User: The target is the P27 family phage terminase small subunit from Lactobacillales.

Target sequence: MAISLTKIKNTLLSKIDKEDSVEVEKVERYIYLVKLLRHLTDIVDKEGATTVTNNGPQKFTKPHPALVELSKINSQLIALEKTFNFRPVVKDKAKLAVLKNSDDDKRVSLV

Starting minibinder: MDDSGSSFLDFFSSLPREERRKIFEKIAKKIRKEVEENGPGPDAEPAFRQLLEVFEEDERFLKNLENS

Advisor: Every structure and every gain, loss or unchanged outcome here is computed, not measured.

User: What does E19P do to the binder?

Advisor: The modelled interface deteriorates. E19, in the binder's first helix, touches target A2 and forms a salt bridge with target R38, while the variant has no reliable pose. Proline removes the charge and may also distort the helix.

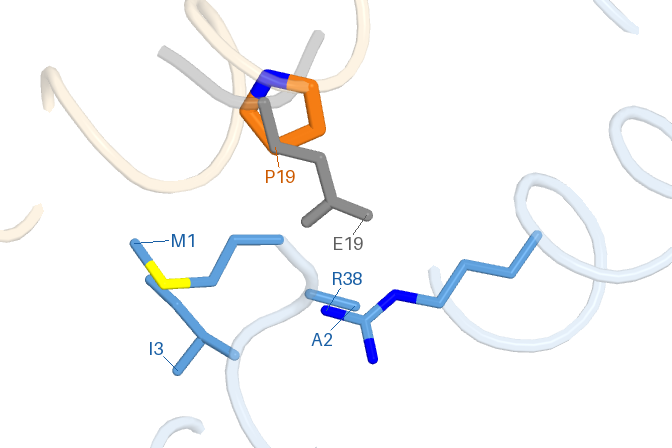
E19P near target M1, A2, I3 and R38, with the old side chain gray, the new one orange and target residues blue. Each close-up shows one of several predicted models, with close polar atoms joined by dashes; only those that persist from model to model count as bonds in the text.

User: And I23F/K26R/D58R?

Advisor: This is predicted to be severely damaging. Originally, I23 rests on target T41, K26 pairs with target D45, and D58, in the second helix, grazes target N74. The variant cannot be placed confidently, so crowding by the larger side chains is only a possibility.

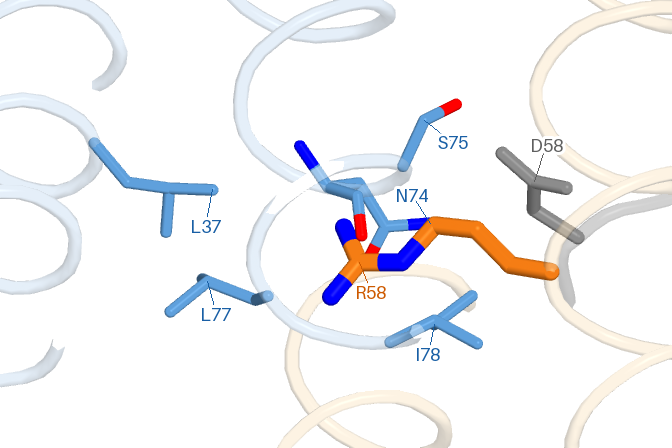
D58R, laid onto the earlier pose, near target L37, N74, S75, L77 and I78.

User: How does F8Y/R17L/F48Y fare?

Advisor: It is predicted to be tolerated, with no clear change, so the starting design remains the running best. The pose shifts: position 8 leaves target E81, K82 and F86 for D92, and position 17 loses its salt bridge to target E81. New hydrogen bonds to the target backbone, from Y48 to K62 and from E34 to A49 and T50, may offset those losses.

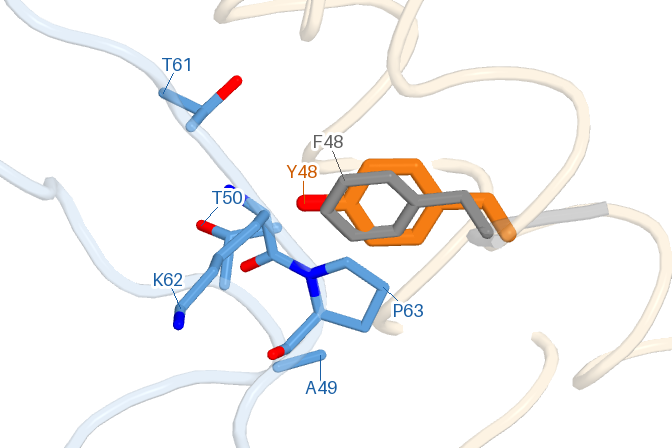
F48Y beside target T50, T61, K62 and P63.

User: What about A47L alone?

Advisor: The modelled interface improves, making this the running best. Both alanine and leucine at this second-helix position lie against target P63, and leucine plausibly covers more of its nonpolar ring. Elsewhere, binder F24 gains target L70 while binder F11 loses target I8.

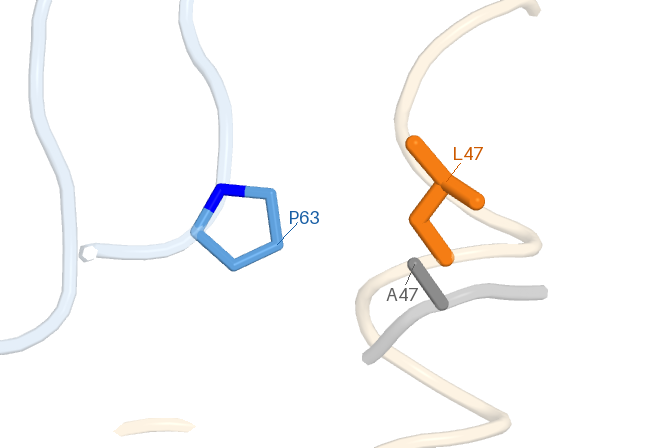
A47L beside target P63.

User: What happens with L47A/L51M/D58N?

Advisor: The combination is predicted to be advantageous and is carried forward, including the return to alanine, which still touches target P63. Position 51 keeps target L67 and trades P63 for V68, perhaps helped by methionine's flexibility. Position 58, now neutral, moves its hydrogen bond from target S71 to N74. No single substitution can be credited.

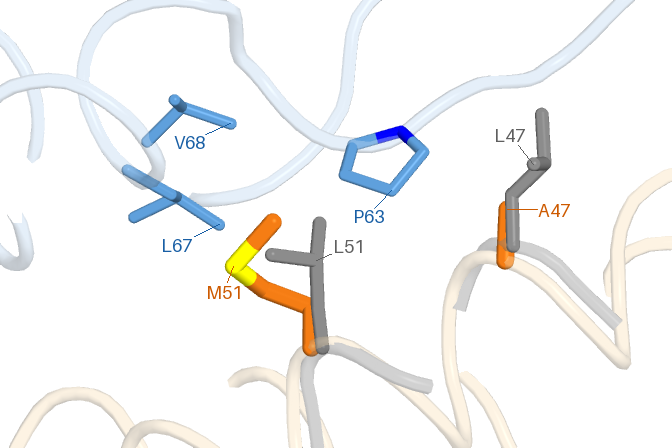
L51M and L47A with target P63, L67 and V68.

User: And R20F/F24L/F55Y?

Advisor: The modelled interface deteriorates sharply, leaving no dependable pose. R20 lies along target L37 and L77, hydrogen-bonds to Y30 and N74, and pairs with E81. Phenylalanine cannot supply those polar interactions. The other substitutions may disturb the packing of binder F24 and F55 around target L70.

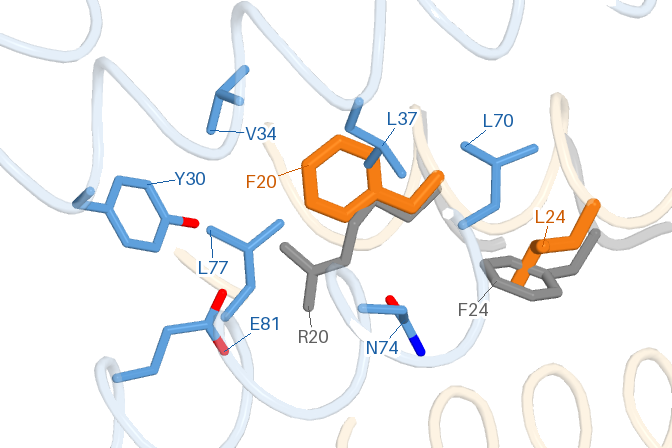
R20F and F24L among target Y30, L37, L70, N74, L77 and E81.

User: What comes of F8L/A47F?

Advisor: The pair is predicted to be highly damaging. F8 has no stable contact in the running best, whereas L8 reaches target F86, and F47 adds target V68 to P63. However, the pose shifts, and binder F11, P16 and F24 each lose contact with part of the target. The bulky ring at 47 might be displacing the binder.

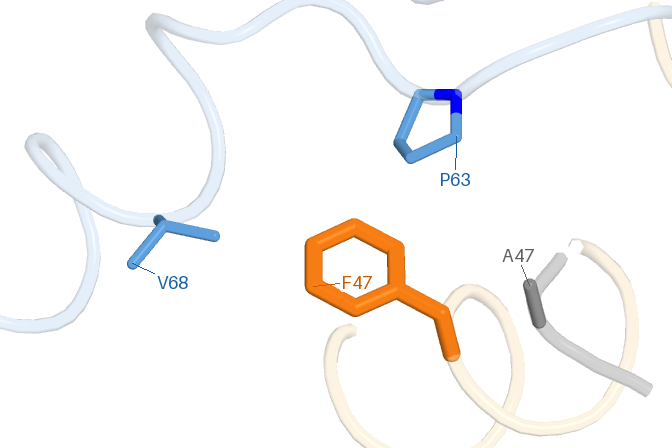
A47F with target P63 and V68.

User: How about S13N/E57Q/F61W?

Advisor: The modelled interface improves, and this variant becomes the running best. In the second helix, W61 keeps phenylalanine's contact with target I78 and adds S75, while binder L62 settles against target N74 and I78. Positions 13 and 57 make no steady contact before or after, so the broader ring is a plausible cause, though it is not tested alone.

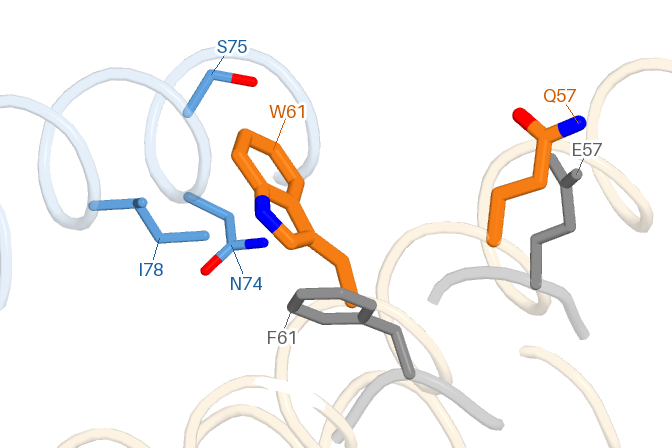
F61W and E57Q with target N74, S75 and I78.

User: What does L9Q/R17A/D43E do?

Advisor: It is predicted to be damaging. Position 9 loses target F86, and alanine at 17 gives up the salt bridge to target E81. Binder loop position 43 has no lasting contact either way. The recently gained contacts of binder W61 and L62 also disappear.

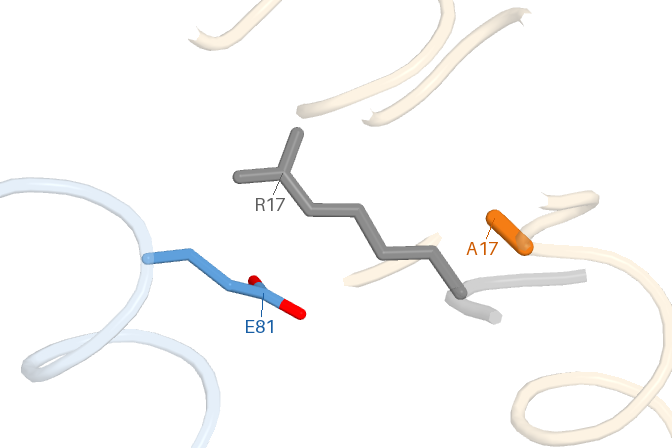
R17A with target E81.

User: And F8Y/A47G?

Advisor: The modelled interface deteriorates. Y8 reaches target E81 and F86, where F8 has no steady partner, but G47 hardly meets target P63. Glycine removes alanine's methyl group and favors helices less, which may outweigh the added packing.

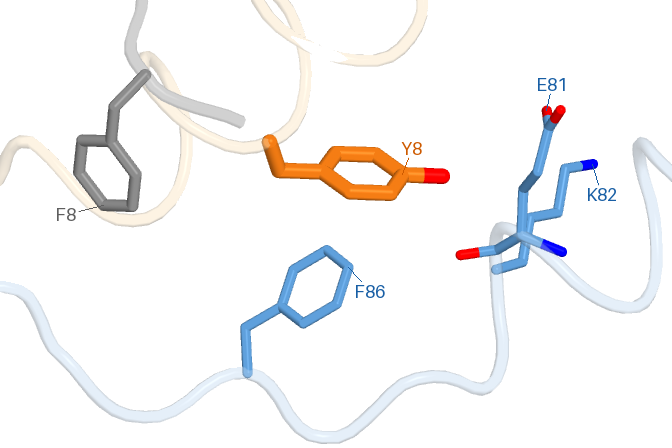
F8Y near target E81, K82 and F86, with the old binder laid onto the new pose.

User: How does F12L/A44M/F55L compare?

Advisor: It is predicted to be very damaging. M44 engages target T61, K62 and P63, where alanine only brushes T61, but the pose shifts. Position 12 loses target L12 and F86, and position 55 loses target L67 and L70. Leucine is also hydrophobic, yet may lack the reach and flat surface these patches need.

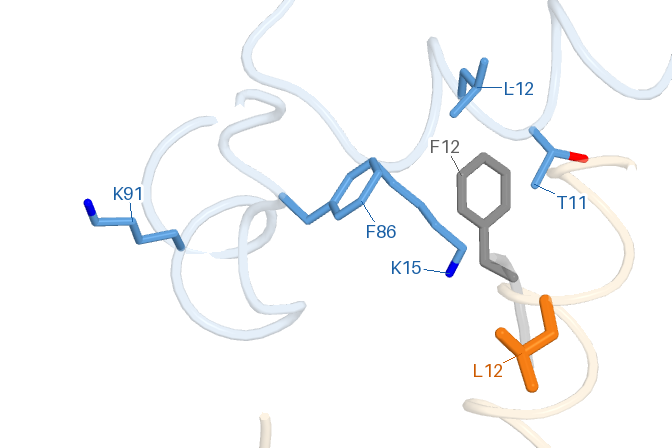
F12L near target T11, L12, K15 and F86.

User: What about L9Q/P16M?

Advisor: This pair is predicted to be advantageous and gives a new running best. Where P16 only skims target Y30, M16 nestles against target I8, Y30 and V34, a largely nonpolar patch suited to methionine. Removing proline may also steady the first helix. Q9 keeps target F86 and hydrogen-bonds to the backbone of target E81. It makes neither contact in L9Q/R17A/D43E, so its role seems to depend on its neighbors.

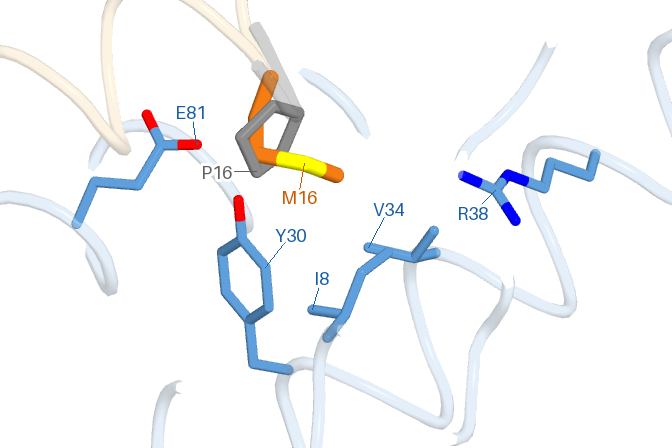
P16M with target I8, Y30 and V34.

User: What happens with F8D/K30M/L52M?

Advisor: The modelled interface deteriorates greatly. In the running best, F8 now sits against target T11, L12, K15 and F86, whereas D8 merely grazes K15. A short, charged side chain probably suits that partly nonpolar site poorly. M30 makes firmer contact with target V44 and adds G48, while position 52 has no stable target contact in either design.

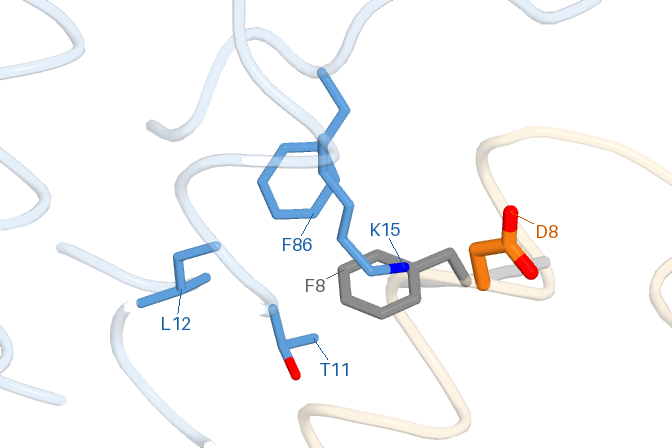
F8D among target T11, L12, K15 and F86.

User: And M16K/W61F?

Advisor: Together they are predicted to be severely damaging. K16 leaves target I8, Y30 and V34 for a salt bridge with E81, and binder Q9 loses its hold on target E81 and F86. F61 retains target I78 but loses S75. The new charge pair apparently cannot compensate for the lost interactions.

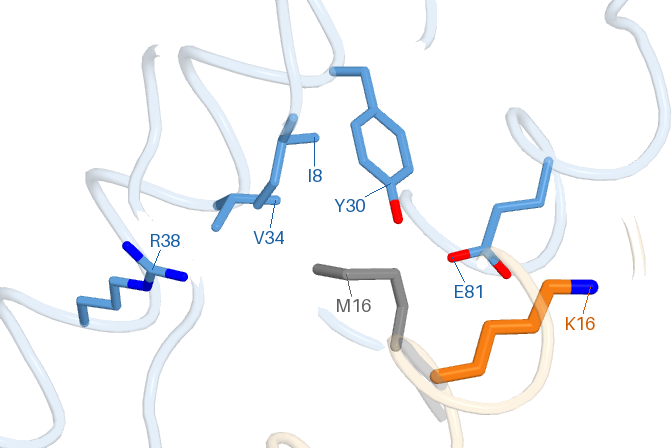
M16K with target I8, Y30, V34 and E81.

User: What is the effect of N13A/M51Y?

Advisor: The modelled interface deteriorates steeply. Position 13 still touches target E81, and position 51 still meets target P63, L67 and V68, so the contacts do not explain the result. Tyrosine's rigid ring and hydroxyl might fit that nonpolar surface less well than methionine.

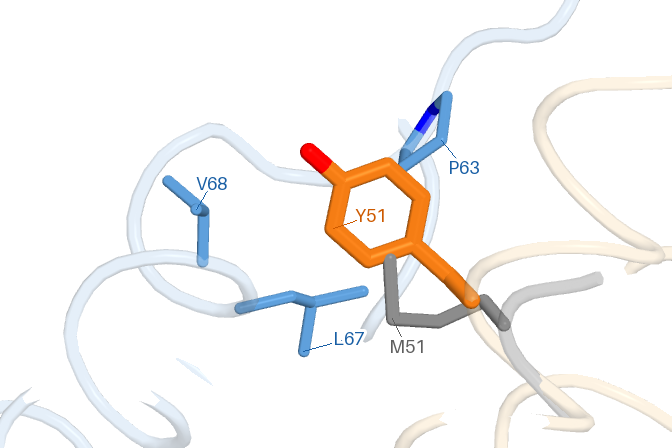
M51Y beside target P63, L67 and V68.

User: How does D2S/F48Y/N58D fare?

Advisor: It is predicted to be strongly damaging. Y48 preserves phenylalanine's packing and adds a hydrogen bond to the backbone of target K62. However, binder loop position 2 loses target P88, position 58 keeps its hydrogen bond to target S71 but not N74, and binder M51 loses target V68. F48Y also appears in a tolerated variant, so the other substitutions may matter more.

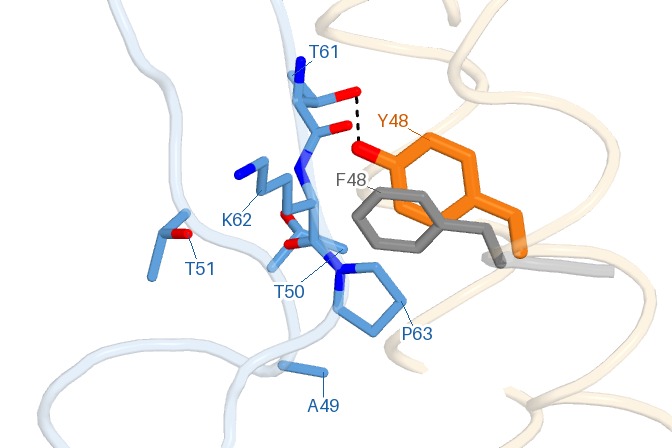
F48Y near target T50, T61, K62 and P63.

User: Which design is best overall?

Advisor: It carries L9Q/S13N/P16M/L51M/E57Q/D58N/F61W. Its modelled interface improves greatly on the start and is predicted with confidence.

Its sequence: MDDSGSSFQDFFNSLMREERRKIFEKIAKKIRKEVEENGPGPDAEPAFRQMLEVFEQNERWLKNLENS

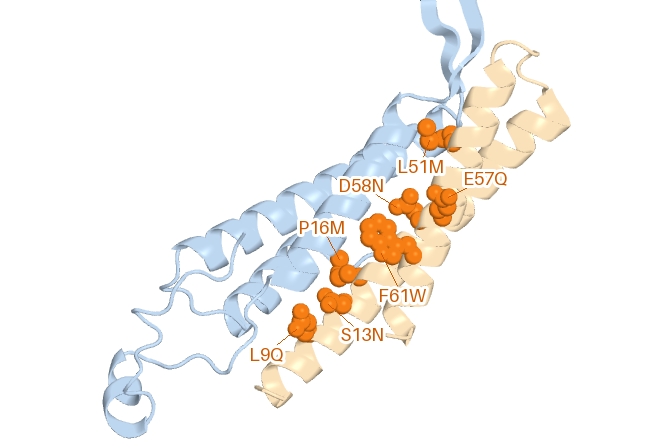
The whole final complex, with the target pale blue, the binder pale orange and side chains that differ from the start as orange spheres.

User: What does this target want from a binder?

Advisor: The predictions favor hydrophobic packing along both helices, supported by well-placed polar groups. Most substitutions come in combinations, so individual preferences are inferences.

In the first helix, they favor aromatic F8 and F12 around target L12, and flexible, nonpolar M16 against target I8, Y30 and V34. Binder R17 and R20 pair with target E81, whose backbone accepts a hydrogen bond from binder Q9. Binder E19 and K26 complement target R38 and D45, and binder F24 covers target L70.

In the second helix, they favor alanine or leucine at 47 and aromatic F48 by target P63, with M51 and F55 over target L67. Neutral, polar N58 suits target S71 and N74, and broad W61 spans target S75 and I78.

They argue against proline at 19, charge at 8 or 16, smaller side chains at 12 and 55, glycine or phenylalanine at 47, tyrosine at 51, and losing arginine at 20. An added hydrogen bond or salt bridge is not expected to help if existing packing is lost along the way.